User: What surface of the DUF5615 domain-containing protein from Pseudomonadota does this 64-residue minibinder cover?

Target: MKLLLDQNLSPRLVAALADVYPDTAHVRQFGLDKASDDALLAFARNRGFIVVSKDADFLNSQIIRDQSVKIVSIRHGNCSTKKIESILRCHADNAANLAATDGLSVLMLY

Starting binder: SEEEIDIEIEEEEIASKEVRNDDGERLRIRLIRLRIRIRIKNGKGEREREFVKYVRIVENLDDN

Expert: It covers an exposed strand edge, from the target's Val106 to Tyr110, and the neighbouring helices and loops. The binder's third strand pairs with that edge through backbone hydrogen bonds. All structures and mutation effects here are inferred from computer predictions, not measured.

User: What does the binder mutation K53M do?

Expert: It is expected to reduce affinity sharply. The binder's Lys53 hydrogen-bonds to the target's Gln62 and rests against Gln67 and Ser105. Methionine cannot donate those bonds, which may matter here, and the mutant has no reliable predicted placement.

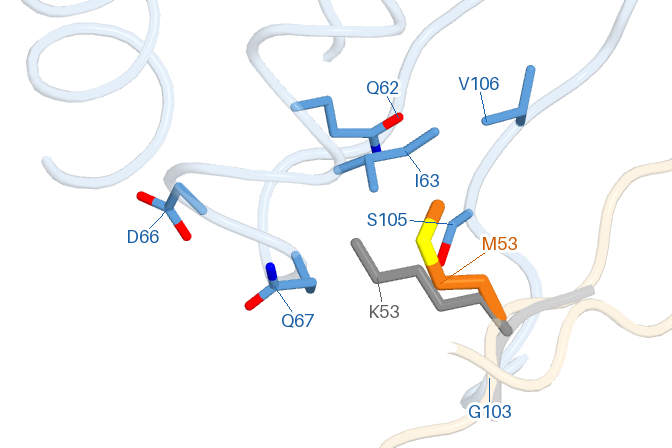
K53M near the target's Gln62, Gln67 and Ser105, with the old side chain gray, the new one orange and target residues blue. Throughout, dashed lines are the polar contacts of just the one model drawn; the text goes by what most predictions agree on, which may be fewer bonds.

User: And K53S?

Expert: Expected affinity is about unchanged. Serine gives up the bonds to Gln62 but forms others with the target's Gln67 and Ser105, which may compensate. The starting design remains the running best.

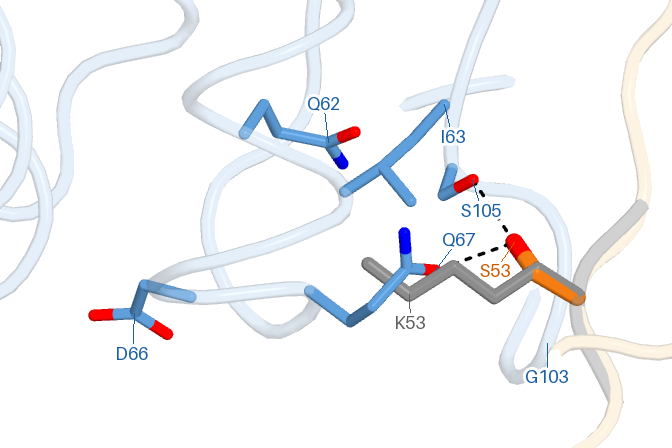
K53S beside the target's Gln62, Gln67 and Ser105.

User: What about L31A/V55T?

Expert: A large reduction in affinity is expected, and the binding mode becomes uncertain. The binder's Leu31, on its second strand, only grazes the target's Leu104, while Val55 sits against Val106 and Met108. Threonine's hydroxyl may suit that nonpolar patch poorly, but the two mutations cannot be judged separately.

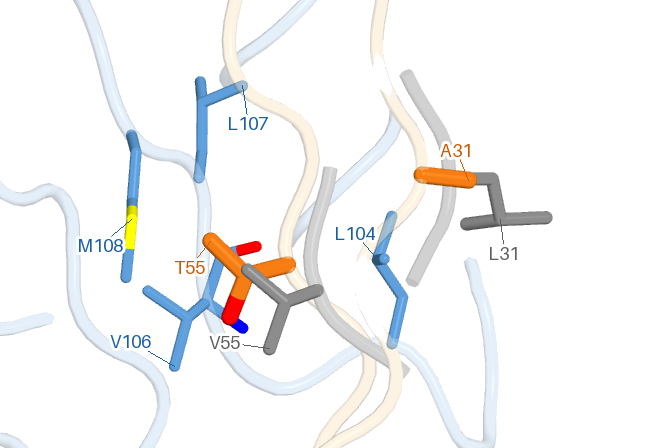
L31A/V55T laid onto the earlier design's pose, by the target's Leu104, Val106 and Met108.

User: How does R56D fare?

Expert: It is expected to reduce affinity greatly. In the middle of the paired strand, the binder's Arg56 lies against the target's Leu104 and Leu107 and hydrogen-bonds to Asn97. No dependable complex emerges with aspartate, perhaps because it is too short and polar to cover the leucines.

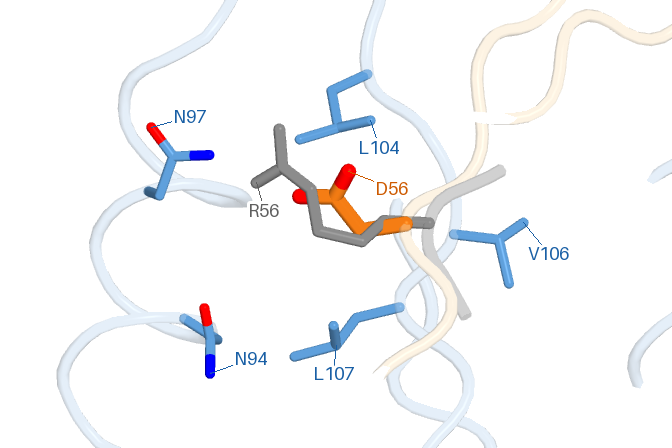
R56D with the target's Asn97, Leu104 and Leu107.

User: And Y54V?

Expert: This mutant is expected to lose much of its affinity. The binder's Tyr54 makes backbone bonds with the target's Gly103 and Ser105 and leans on Gly103 and Leu104. Valine could make the same backbone bonds, so the missing ring may be why the model cannot place it convincingly.

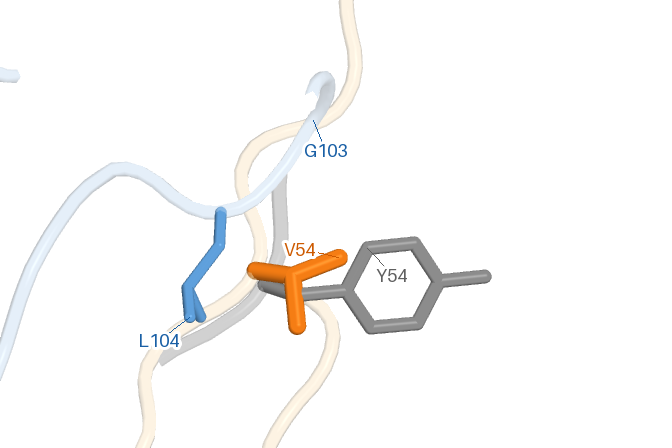
Y54V next to the target's Gly103 and Leu104.

User: What happens with I9L/F51L?

Expert: Little change in affinity is expected. The binder's first strand loses a faint contact between Ile9 and the target's Ile63. On the third strand, Leu51 meets the target's Gln67 as phenylalanine does, so a ring seems unnecessary there.

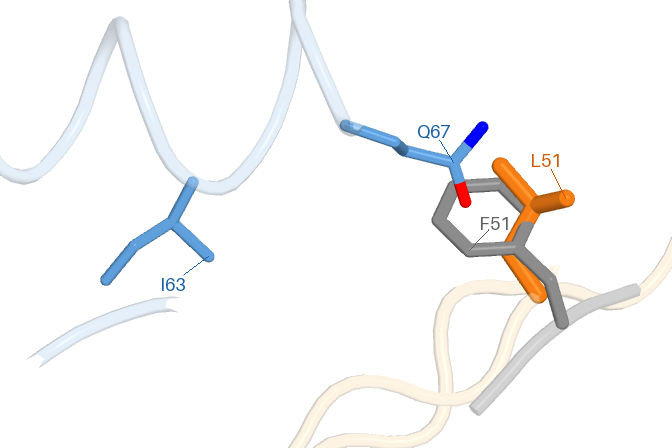
F51L near the target's Ile63 and Gln67.

User: What about R56L?

Expert: It is expected to enhance affinity, and it becomes the running best. Leucine drops the bond to the target's Asn97 but keeps the contacts with Leu104 and Leu107 and the backbone bonds to Val106 and Met108. An uncharged side chain plausibly suits those leucines better than arginine. Elsewhere, the binder's Arg49 gains a salt bridge with the target's Asp66.

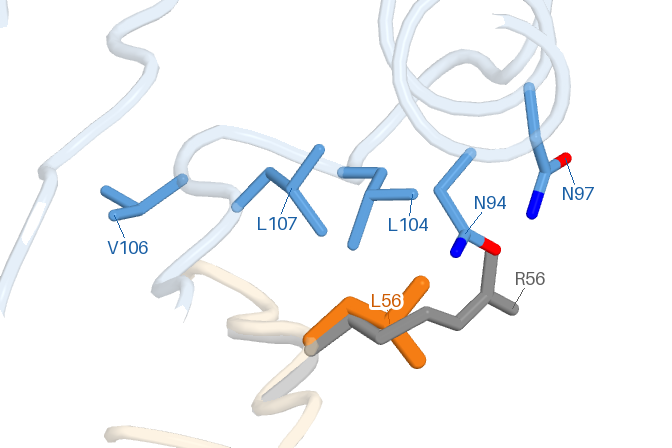
R56L among the target's Asn97, Leu104 and Leu107.

User: And F51K on that design?

Expert: Affinity is expected to stay about level. The binder's Phe51 now touches the target's Asp66, whereas lysine touches Gln67. The Arg49 salt bridge disappears at no evident cost, suggesting it contributes little.

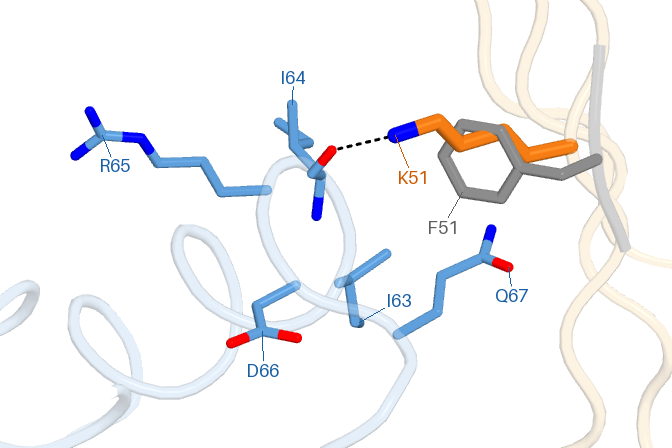
F51K beside the target's Asp66 and Gln67.

User: What does V58I do?

Expert: Enhanced affinity is expected, so the running best now carries R56L/V58I. The binder's Val58 touches the target's His91 and Leu109. Isoleucine keeps these and the backbone bonds to Met108 and Tyr110, and also reaches Asn94 and Leu107. Its extra carbon probably fills the space between helix and strand better, although the binder's Leu56 slips away from Leu104.

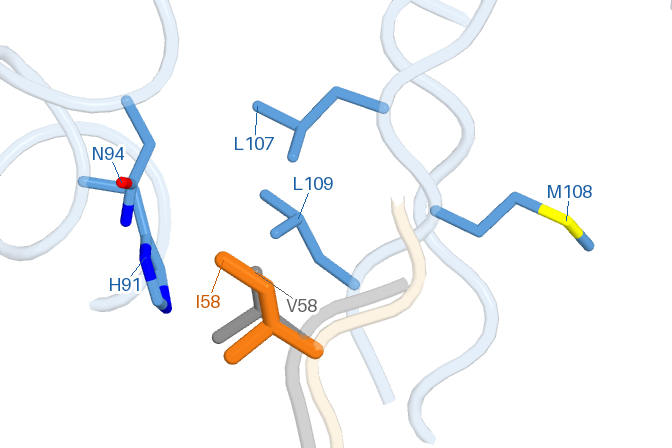
V58I with the target's His91, Asn94, Leu107 and Leu109.

User: How about I36V?

Expert: It is expected to leave affinity much as it is. Ile36, on the binder's second strand, rests on the target's Ile63. The shorter valine merely brushes Ile63 and Ile64, so a close fit here appears dispensable.

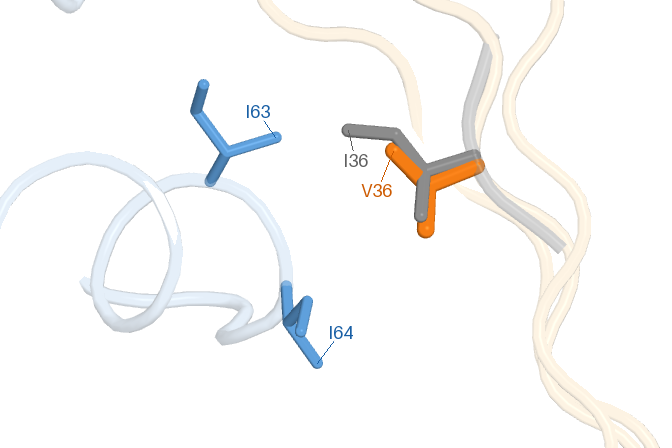
I36V facing the target's Ile63 and Ile64.

User: And L56G?

Expert: Affinity is expected to fall steeply, with no trustworthy docking. Glycine removes the side chain covering the target's Leu107, and its flexibility may also loosen the strand that pairs with Val106 and Met108.

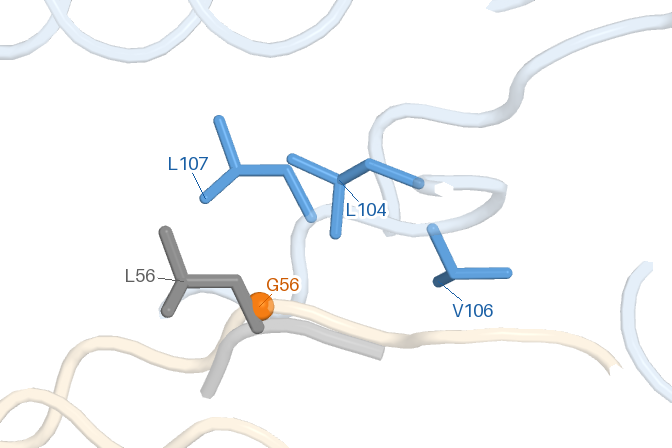
L56G laid onto the earlier design's pose, near the target's Val106 and Leu107.

User: What about I58Y?

Expert: That is expected to reduce affinity. Tyrosine retains isoleucine's contacts and adds a hydrogen bond to the target's Asn94. The binder's Leu56 regains Leu104, while its Lys53 loses the bond to the Gln62 backbone. The ring may be too bulky, though the contacts offer no clear explanation.

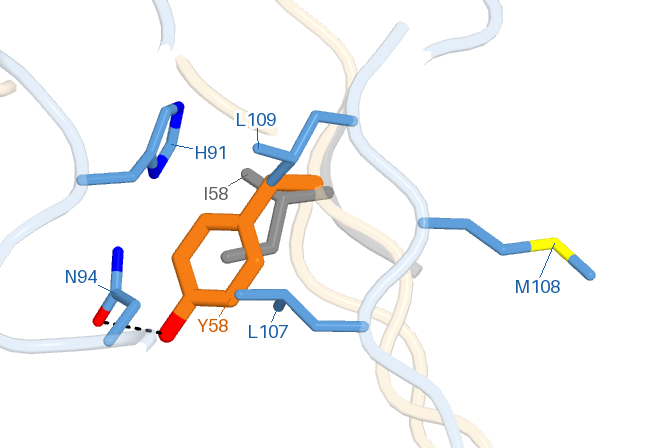
I58Y against the target's His91, Asn94, Leu107 and Leu109.

User: What comes of K53M/N64Q?

Expert: The pair is expected to enhance affinity and joins R56L/V58I in the running best. Met53 loses lysine's bonds to the target's Gln62 but still lies against Ile63 and Ser105. At the binder's tip, Asn64 skims the target's His76, while glutamine finds no lasting partner.

Neither mutation can take the credit alone. Since K53M is strongly unfavorable in the starting design, its effect seems to depend on the surrounding sequence. Perhaps the improved strand makes the Gln62 bonds expendable.

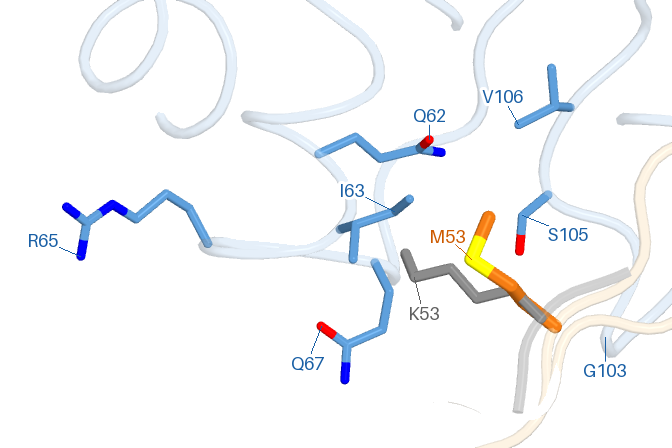
K53M near the target's Gln62, Ile63 and Ser105.

User: And I7L/D63E?

Expert: No real shift in affinity is expected. On the binder's first strand, Ile7 sits against the target's Ile64, which leucine only grazes. In the binder's tail, Glu63 preserves aspartate's salt bridge to the target's Lys83 and still hydrogen-bonds with His76, so either acid seems to serve.

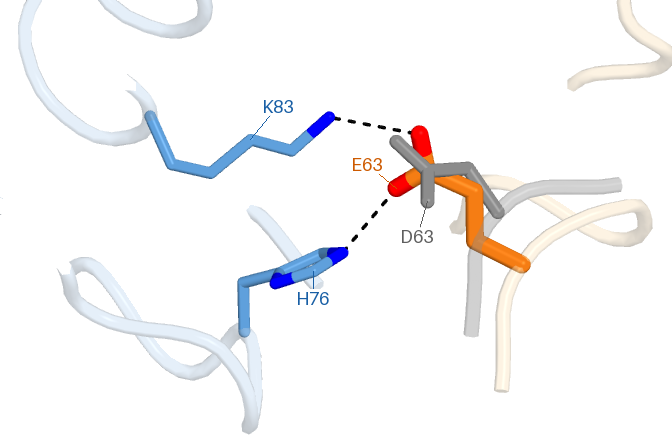
D63E with the target's His76 and Lys83.

User: What does L56R do at this point?

Expert: Restoring arginine is expected to reduce affinity substantially. It keeps the strand pairing and the target's Leu107, and recovers Leu104 and the Asn97 hydrogen bond. These added contacts do not explain the loss; a bulky positive group may simply be costly here.

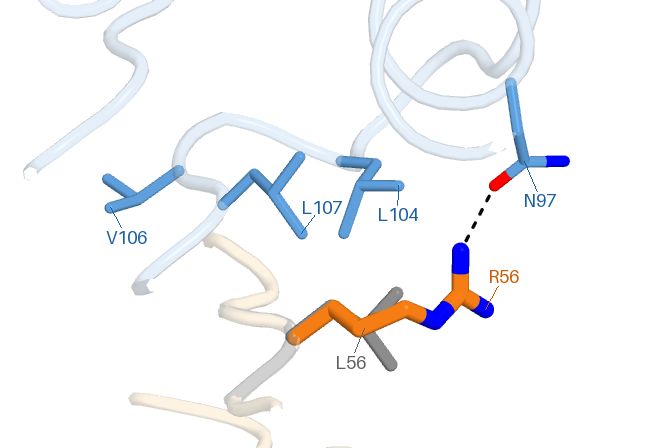
L56R beside the target's Asn97, Leu104 and Leu107.

User: And L56M?

Expert: Expected affinity is comparable to that of the running best. Methionine, also nonpolar, covers the target's Leu107 and maintains the backbone bonds just as leucine does.

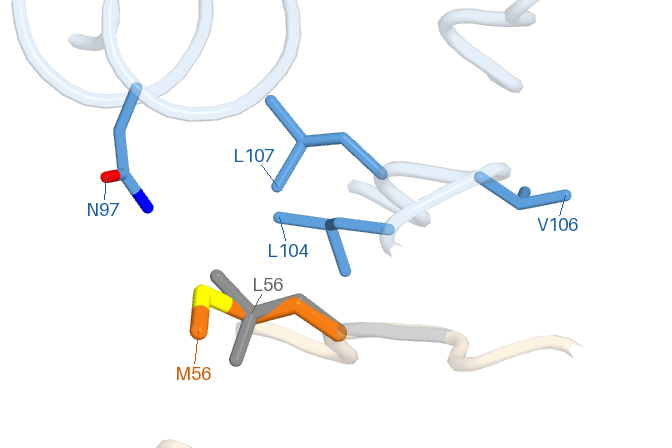
L56M near the target's Val106 and Leu107.

User: How about L56E?

Expert: It is expected to have little effect on affinity. Glutamate keeps the same backbone bonds and the contact with the target's Leu107, so this position need not be strictly nonpolar. Its longer carbon stem may provide cover that aspartate cannot, although R56D is made on a different background.

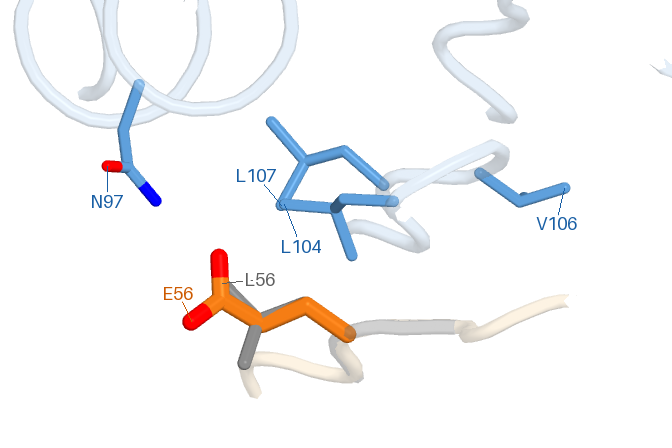
L56E near the target's Val106 and Leu107.

User: And Q64M?

Expert: Affinity is expected to hold steady. Neither glutamine nor methionine at the binder's last position makes a persistent contact with the target.

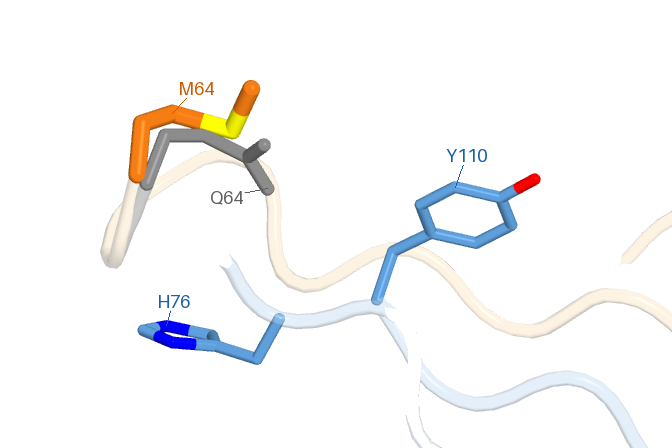
Q64M with the target's His76 and Tyr110.

User: Which design is best overall?

Expert: The K53M/R56L/V58I/N64Q mutant, whose predicted interface is confident and whose expected affinity is far above that of the start.

Final binder: SEEEIDIEIEEEEIASKEVRNDDGERLRIRLIRLRIRIRIKNGKGEREREFVMYVLIIENLDDQ

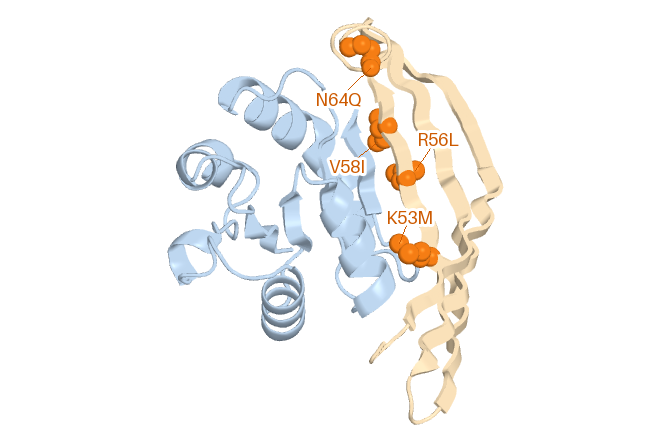
The final complex, with the target pale blue, the binder pale orange and the side chains changed from the start as orange spheres.

User: What does this target want from a binder?

Expert: The predictions favor a strand, binder positions 54 to 60, paired with the target's backbone from Gly103 to Tyr110. They favor keeping Tyr54 against the target's Leu104 and, less certainly, Val55 against Val106 and Met108. The binder's Ile57 and Glu59 also touch Tyr110, but are never varied.

Position 56 does best with leucine, methionine or glutamate covering the target's Leu107. At 58, a medium-sized nonpolar side chain fits between the target's His91 and Leu109, with isoleucine ahead of both valine and tyrosine. Position 53 depends on context: lysine or serine suits the starting design, while methionine works alongside the other final mutations. Binder positions 7, 9, 36, 51 and 64 tolerate the substitutions tried, and either acid at 63 pairs with the target's Lys83.

The predictions argue against glycine, aspartate or arginine at 56, valine at 54 and tyrosine at 58. An extra side-chain hydrogen bond does not by itself raise predicted affinity on this surface.